# Minibinder recognition of the sulfur reduction protein DsrE

The target is the bacterial sulfur reduction protein DsrE.

Target sequence: MAKKKILSVLSHTEYGNLEDSDIGLFASAFAPVAGSQVTILLAGDAVNYGVRGQEGTGIEIAGGKVQPGFLIETDIRSVQQANIPVYAFTEDLAERGIEASELVEGIETISRKEYGRFVDRFDTVWNW

Starting binder: SKLSPDQREAMRELLEILLEIVEAGDEEKIERLLDRPYSARMLEFLEELYRMVDEDEDMPEEDKEILKEIVREAMKKIQ

Predicted structure:
Amino acid sequence: MAKKKILSVLSHTEYGNLEDSDIGLFASAFAPVAGSQVTILLAGDAVNYGVRGQEGTGIEIAGGKVQPGFLIETDIRSVQQANIPVYAFTEDLAERGIEASELVEGIETISRKEYGRFVDRFDTVWNW
Amino acid sequence: SKLSPDQREAMRELLEILLEIVEAGDEEKIERLLDRPYSARMLEFLEELYRMVDEDEDMPEEDKEILKEIVREAMKKIQ
């Protein structure tokens, strides 16, 4: 069976918001277990997910407990360690005043002008 | 918490991938799913997966039972 190539696009991720943003990252981390190839692309506000030193607001546990803040970059480093490449749109970074030197190491940038050619490398796209 | 239509479709595709593991009886891949760290930040993701399995109209009950058990085992690993 051929491996499915998945482009997982995080567009609505706000760090520290477990209801919206972390679901996409966690879903992306699960798919490779079945032999899929996953690549993550940070778009829009979600490019902030790749910035070093960002803290989340906490975690709800079993109906209400909030854990103290965590580094959002830890999630990104974990997926990179699992051989999931992470990209971010150049224009979306520039629009938010984020320099490439502020990103977690290993995050690559791609121009929105190249998106059509980039997406053609994949069998399916997930939008988060 | 509500998923957007696009996010729900992506979760459905993930569910189909997991179902392939279950239907193949691939115990090694099931063990790999569970042999990883789980944090409280993953609770909402796991709850949504569970809900989607429960709500699936076409999935055989045997497959639902296995997938629900996998999700429950993952939830038990949350600190």
């Amino acid at each position: 069976m051929a491996k499915k190539k998945i482009l997982s696009v995080l567009s609505h991720t706000e760090y520290g918001n477990l209801e919206d943003s972390d679901i996409g990252l966690f879903a992306s981390a699960f798919a490779p277990v079945a032999g899929s190839q996953v690549t993550i692309l940070l778009a829009g506000d979600a490019v902030n997910y790749g910035v070093r030193g960002q803290e989340g607001t906490g975690i709800e546990i079993a109906g209400g407990k909030v854990q103290p803040g965590f580094l959002i970059e830890t999630d990104i480093r974990s997926v990179q360690q699992a051989n999931i490449p992470v990209y971010a749109f150049t224009e979306d970074l520039a629009e938010r005043g984020i320099e490439a030197s502020e990103l977690v190491e290993g995050i690559e940038t791609i121009s929105r002008k190249e998106y059509g050619r980039f997406v053609d490398r994949f069998d399916t796209v997930w939008n988060w | 918490s509500k998923l957007s239509p696009d996010q729900r479709e992506a979760m459905r595709e993930l569910l189909e991938i997991l179902l392939e593991i279950v239907e193949a009886g691939d115990e090694e891949k099931i063990e790999r799913l569970l042999d990883r760290p789980y944090s409280a930040r993953m609770l909402e993701f796991l709850e949504e997966l569970y809900r989607m399995v429960d709500e699936d109209e076409d999935m055989p009950e045997e497959d639902k039972e296995i997938l629900k058990e996998i999700v429950r085992e993952a939830m038990k690993k949350i600190q």

All structures and outcomes here are computed by a model of the interface, not measured.

## The target's F30 helix and its surroundings

The first mutant is L33→A + A40→I. In the starting binder, which serves as the reference, L33 of helix 2 rests on target F30 and V33, and A40 of helix 3 touches target I61. Predicted binding is much weaker. A33 reaches only V33, while I40 meets target Q67. Taking a leucine off the aromatic ring of F30 is a plausible cost, though the bulkier I40 may share the blame.

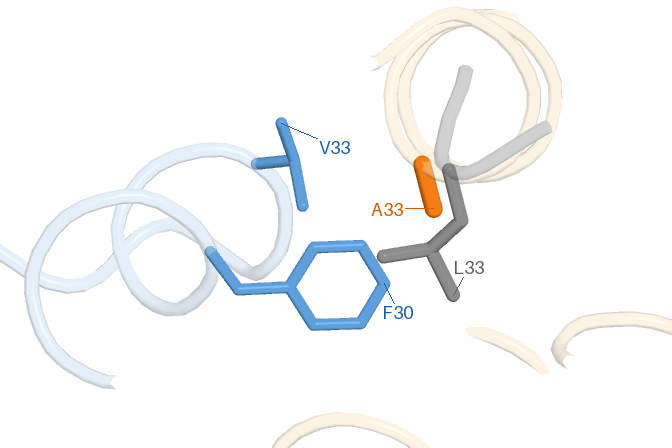
L33→A beside target F30 and V33, with the old side chain gray, the new one orange and target residues blue. Throughout, dashed lines are the polar contacts of just the one model drawn; the discussion ignores those that don't recur across predictions.

R41→V + L46→M alters helix 3. R41 forms salt bridges with target D22 and D75 and lies against F26, I59 and F70; L46 only grazes target F30. The prediction is essentially unchanged, and the reference stays. The binder shifts, placing V41 against target D20 and I23 and leaving M46 without a lasting contact. Binder I17 and L18 take up F30 as Y38 and M42 leave it, so the new pose may compensate for the lost salt bridges.

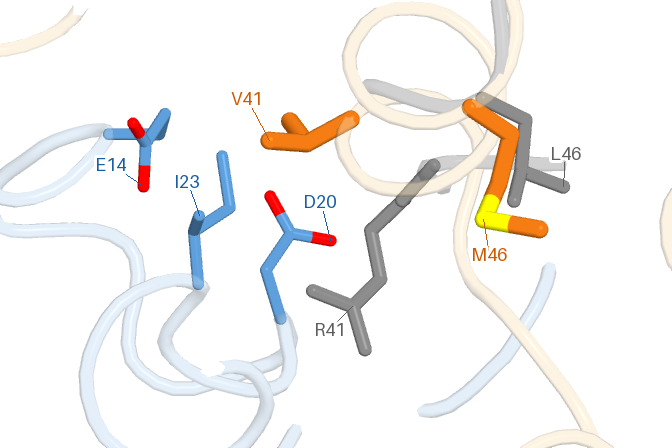
R41→V + L46→M near target E14, D20 and I23, with the old binder laid onto the new pose.

In I17→V + K29→F, the original I17 of helix 1 contacts target W126, and K29 of helix 2 contacts target A34. This mutant comes out far behind in the prediction. The shorter V17 loses the tryptophan and merely brushes target A34 and S36, while F29 covers target V33 and A34. The lost nonpolar packing may matter, but its effect cannot be separated from that of F29.

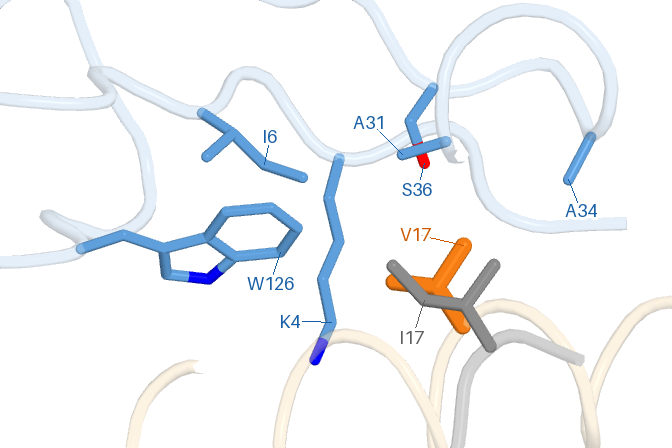
I17→V among target residues including A34, S36 and W126.

K2→N + R36→M + E44→R replaces a lysine with no stable target contact, a loop arginine that skims target F30, and a helix 3 glutamate lying against target I23. The calculation favors this mutant, which becomes the reference. M36 settles onto target A29, F30 and V33, R44 keeps I23, and N2 stays clear of the target. Binder L18 also gains F30, and E48 gains I23. A flexible, uncharged methionine seems better suited than arginine to this hydrophobic patch, although the three changes are not separated.

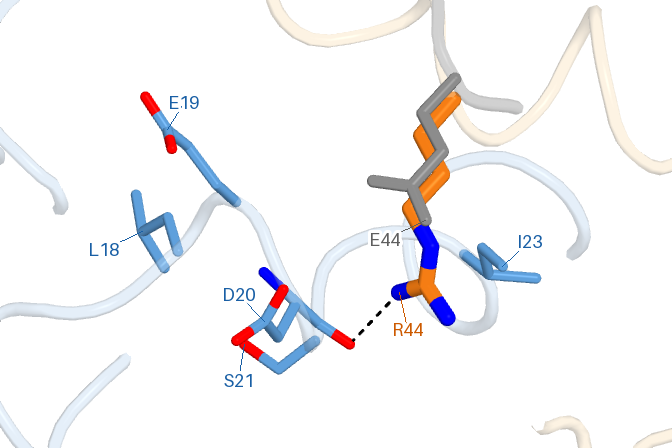
E44→R near target E19, D20 and I23.

## The target's W126–W128 strand and the flanking contacts

D6→T + K29→F changes a helix 1 residue that sits against target N127, together with the lysine on target A34. The pair is predicted to destabilize the complex. T6 hardly reaches N127, F29 again covers V33 and A34, and binder L18 and E48 lose their contacts. Both mutants carrying F29 fall behind, which suggests, without proving, that an aromatic ring is unhelpful at this edge.

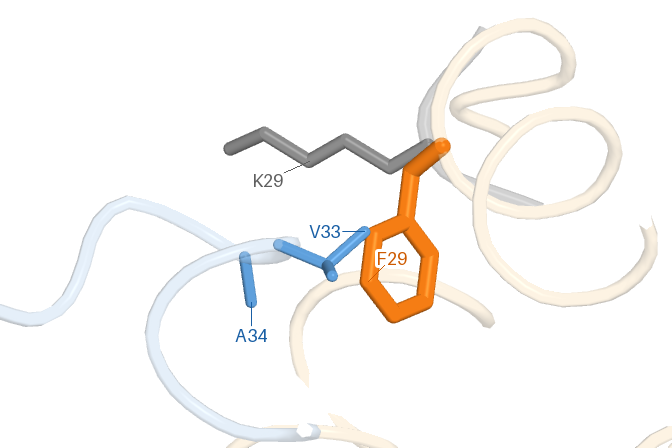
K29→F beside target V33 and A34.

Next is A10→P + R32→K + I66→T. A10 nestles against target W126 and W128, R32 lightly touches target V33, and I66 of helix 4 has no regular partner on the target. The calculation disfavors the mutant. P10 retains both tryptophans and the other two positions gain nothing, but binder D6 loses target N127. Proline lacks the backbone NH that a helix needs and may distort helix 1; T66 could also loosen the binder's fold.

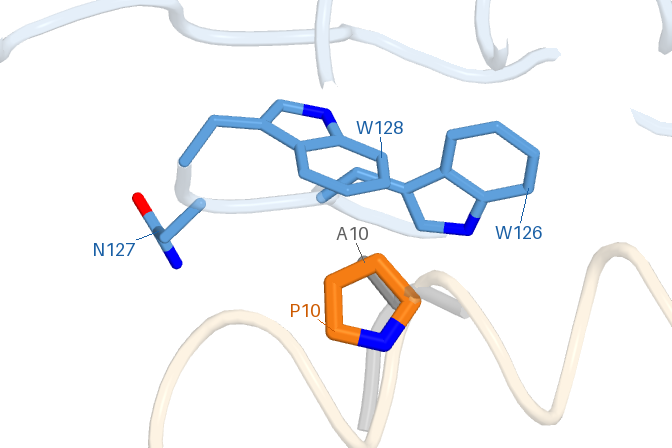
A10→P beside target W126, N127 and W128.

E48→D + R51→A shortens two helix 3 residues, of which only E48 has a consistent contact, with target I23. Predicted binding holds level, and neither change is kept. D48 scarcely reaches I23, A51 remains unengaged, and binder L18 slips off target F30. Neither position appears to contribute much.

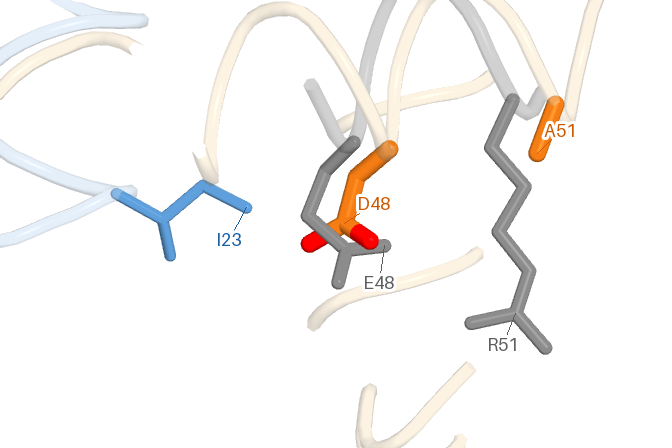
E48→D + R51→A, shown with target I23.

## Binder helix 3 and the target surface around F26

In R41→K + L46→P, the arginine being replaced bridges to target D75 and lies on F26, I59 and F70, while L46 is at the fringe of target F30. The mutant is strongly disfavored by the calculation. K41 keeps the salt bridge and F70 and touches target D22, but gives up F26 and I59. P46 makes no sustained contact, and binder M42 leaves F30. A proline within helix 3 probably disturbs the helix, so the lysine cannot be judged alone.

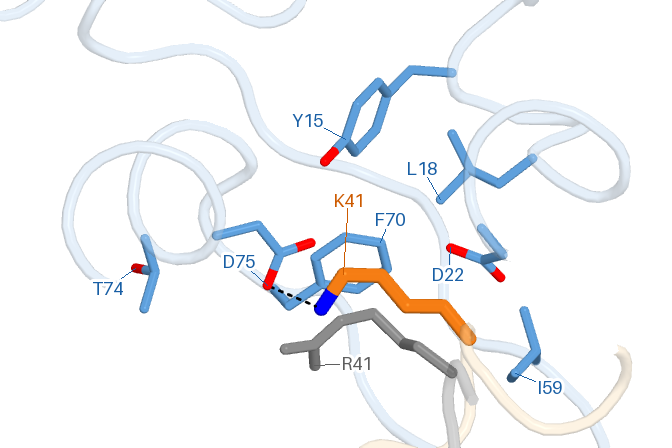
R41→K among target residues including D22, I59, F70 and D75.

L18→Y + M36→F + R41→K combines the same lysine with changes to L18, which lies on target F30, and M36, which spans target A29, F30 and V33. Predicted binding is weaker. Y18 hydrogen-bonds to the F30 backbone and reaches target A34, F36 loses A29, and K41 keeps D75 but loses I59. Binder L14 and M42 both come off F30. Two added rings may crowd out existing packing, at a cost the new hydrogen bond does not repay.

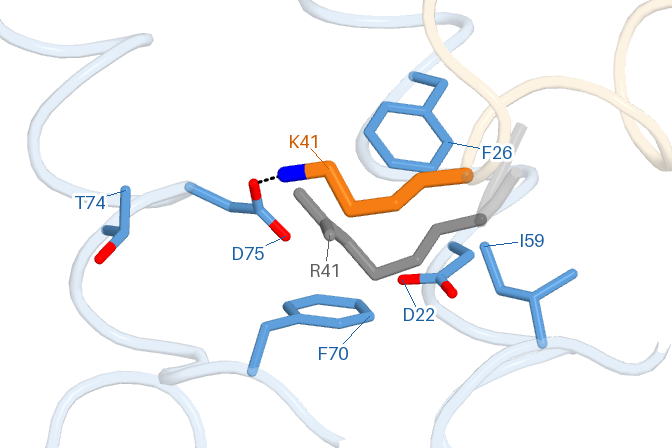
R41→K with target residues including F26, I59, F70 and D75.

K29→E + A40→S + E48→Y acts on the margins: K29 contacts target A34, A40 faintly touches target I59, I61 and Q67, and E48 meets target I23. It comes out behind in the prediction. E29 only skims target V33, S40 loses contact, and Y48 stays on I23. Binder M36 also loses V33, and R44 loses I23. These small losses may add up, but none clearly explains the result.

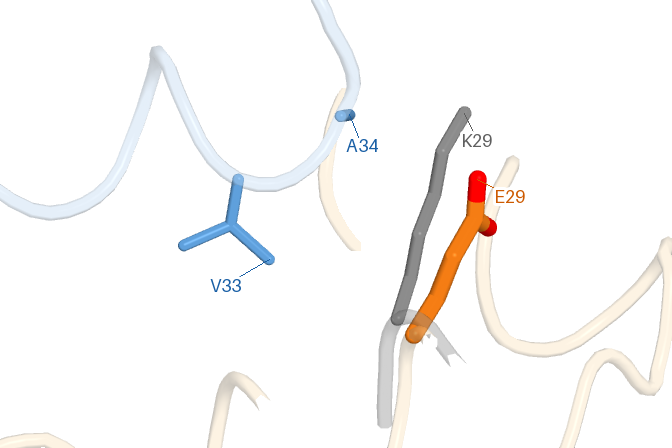
K29→E beside target V33 and A34.

A10→G + M42→F + F45→R reaches the center of the interface. A10 touches target W126 and W128, M42 contacts target F26 and F30, and F45 lies across target I23, F26, A27 and F30. The changes are predicted to destabilize the complex severely. G10 hardly meets the tryptophans, and both F42 and R45 lose F30. R45 gains a salt bridge with target E14 and a hydrogen bond to the target S21 backbone, but these apparently cannot make up for the lost hydrophobic packing. Glycine may also weaken helix 1.

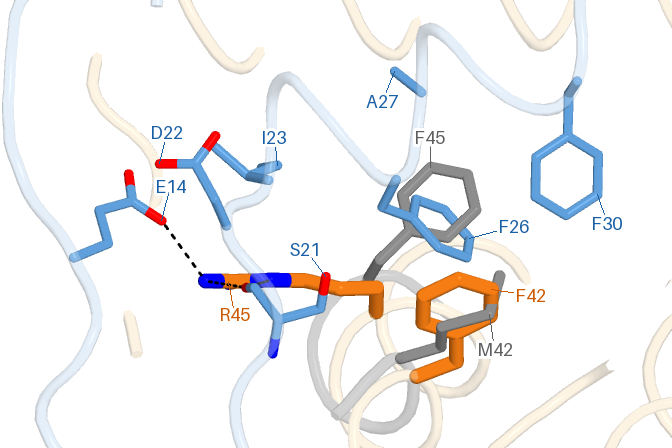
F45→R + M42→F among target residues including E14, S21, F26 and F30.

## Binder helix 1 and its partners across the interface

L14→M + M36→L exchanges two similar side chains. L14 fits among target A27, F30, A31 and W126, and M36 covers target A29, F30 and V33. The calculation disfavors the exchange. M14 loses A31, L36 retains only F30, and binder M42 loses that ring. Shape seems to matter as well as hydrophobicity, with branched leucine suiting position 14 and longer methionine suiting position 36.

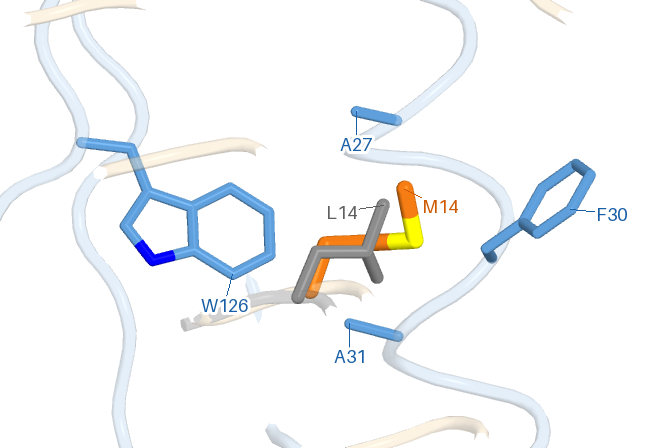
L14→M among target A27, F30, A31 and W126.

D6→K + R41→L removes the aspartate next to target N127 and the arginine paired with target D75. Predicted binding is far weaker. K6 still touches N127, and L41 preserves the packing on target F26, I59 and F70 while adding target L18, but it cannot form a salt bridge. Leaving D75 without a partner may be costly in this pose, whereas the earlier V41 mutant moved to another. K6 may also contribute, since positive charge is unfavorable near the start of a helix.

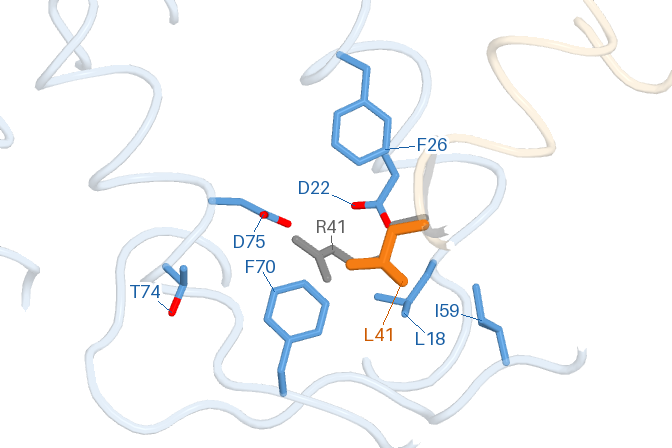
R41→L among target residues including F26, I59, F70 and D75.

D6→S + I21→M changes helix 1 at both ends, where D6 meets target N127 and I21 meets target A34. This mutant comes out ahead in the prediction and is carried forward as the reference. S6 hydrogen-bonds to the N127 backbone, M21 maintains the A34 contact, and binder L49 joins the residues on target F30. The small hydroxyl side chain may anchor the helix to the strand in a way threonine and lysine did not, though M21 could share the credit.

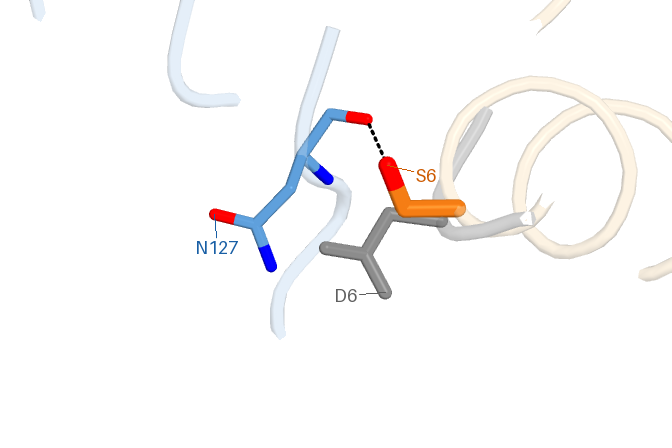
D6→S beside target N127.

N2→K + R44→E restores two starting residues. N2 has no persistent target contact, while R44 in this reference forms a salt bridge with target E19. The calculation shows no real preference, so the reference stands. K2 remains unengaged, and E44 returns to target I23, close to the like charge of target D20. The salt bridge thus appears dispensable, which points to M36 as the likeliest source of the earlier three-change gain.

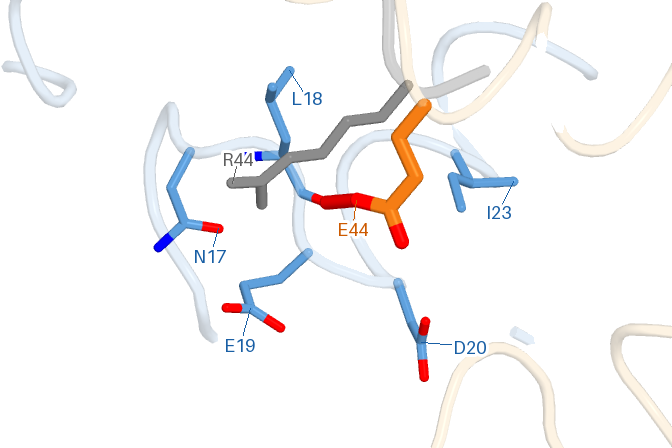
R44→E near target E19, D20 and I23.

L18→R + M21→L alters the helix 1 residues lying on target F30 and A34, respectively. The mutant falls far behind in the prediction. The model cannot place the binder reliably, so no new contacts can be read. Introducing a charge beside the hydrophobic F30 is a more likely cause than the conservative change at position 21.

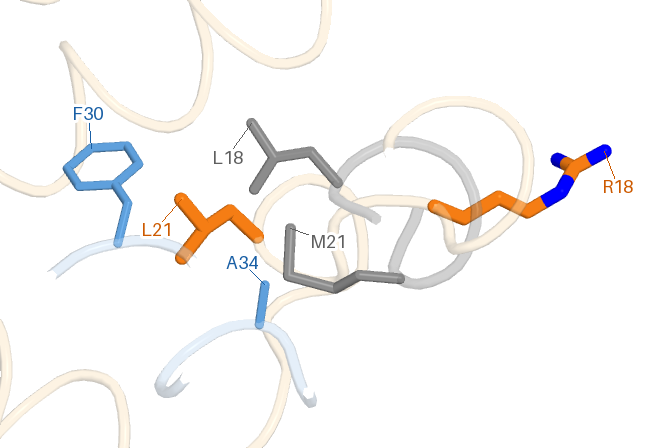
M21→L + L18→R beside target F30 and A34, with the mutant laid onto the earlier design's pose.

In Y38→P + S39→D + A74→M, only the loop residue Y38 begins with a firm contact, on target F30. Predicted binding is about the same, and the changes are set aside. P38 leaves the target, D39 touches target F26, and M74 reaches F30 from helix 4, while binder L14, L18 and L49 lose it. The new contacts may offset the losses, suggesting that F30 can be covered in more than one way.

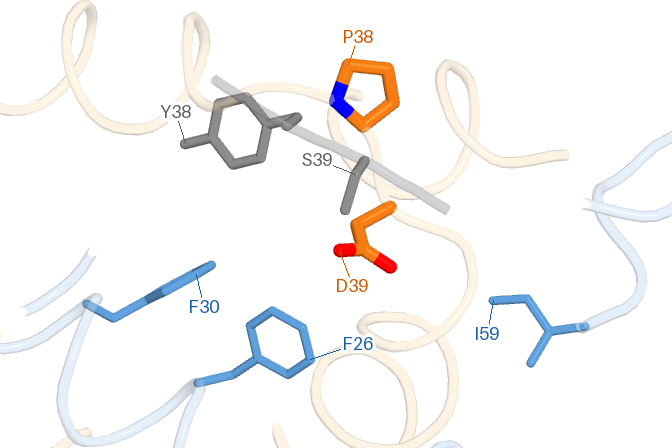
S39→D + Y38→P near target F26, F30 and I59.

M11→F + L14→V enlarges the residue on target W128 and shortens the one among target A27, F30, A31 and W126. The pair is predicted to destabilize the complex. F11 keeps W128 and adds target I23, but V14 retains only W126. Valine is probably too short to span the gap between the target's helix and strand.

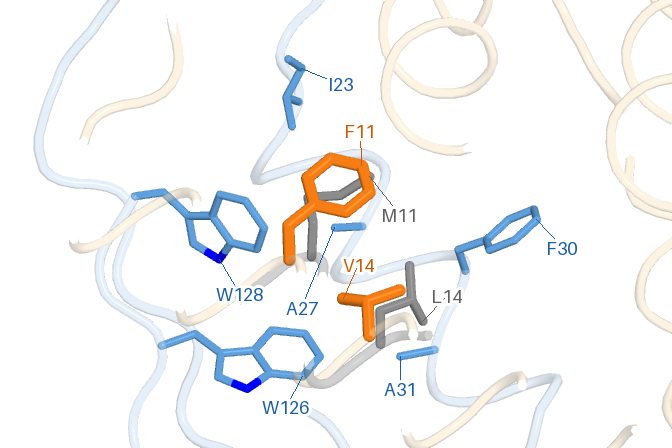
L14→V + M11→F among target I23, A27, F30, A31, W126 and W128.

## What DsrE asks of a binder

The best design carries K2→N + D6→S + I21→M + R36→M + E44→R. It comes out far ahead of the starting binder in the prediction, with a confidently modelled interface.

Best binder: SNLSPSQREAMRELLEILLEMVEAGDEEKIERLLDMPYSARMLRFLEELYRMVDEDEDMPEEDKEILKEIVREAMKKIQ

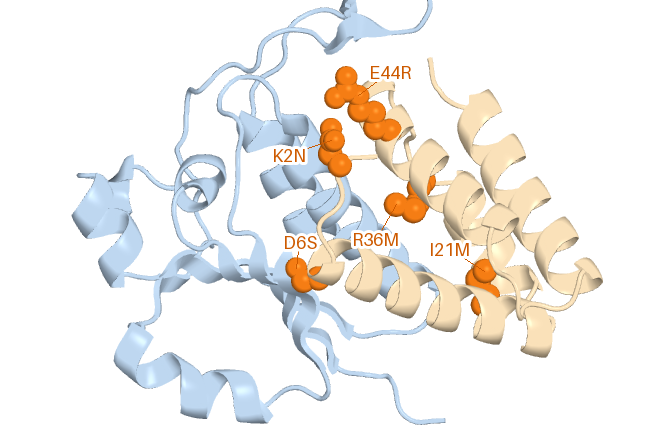
The whole final complex, with the target pale blue, the binder pale orange and side chains that differ from the start as orange spheres.

The predictions favor broad hydrophobic coverage of the target helix bearing F26 and F30. Binder L14, L18, L33, M36, M42 and F45 supply most of it, with leucine preferred at 14, flexible methionine at 36 and an aromatic ring at 45. Beside them, I17 and M21 provide nonpolar contact with target A34.

Along the target strand, the favored designs place small A10 against W126 and W128, M11 on W128, and hydrogen bonds from E13 to T124 and W126 and from S6 to the N127 backbone. In the retained pose, arginine suits binder position 41, combining packing on target F26, I59 and F70 with a salt bridge to D75. Binder positions 2, 44, 48 and 51 appear tolerant.

Because the changes came in groups, individual effects remain inferences. The calculations argue against shortening binder residues 14, 17 or 33, putting charge at 18 or 45, adding rings at 18, 29 or 36, and placing proline or glycine within the binding helices.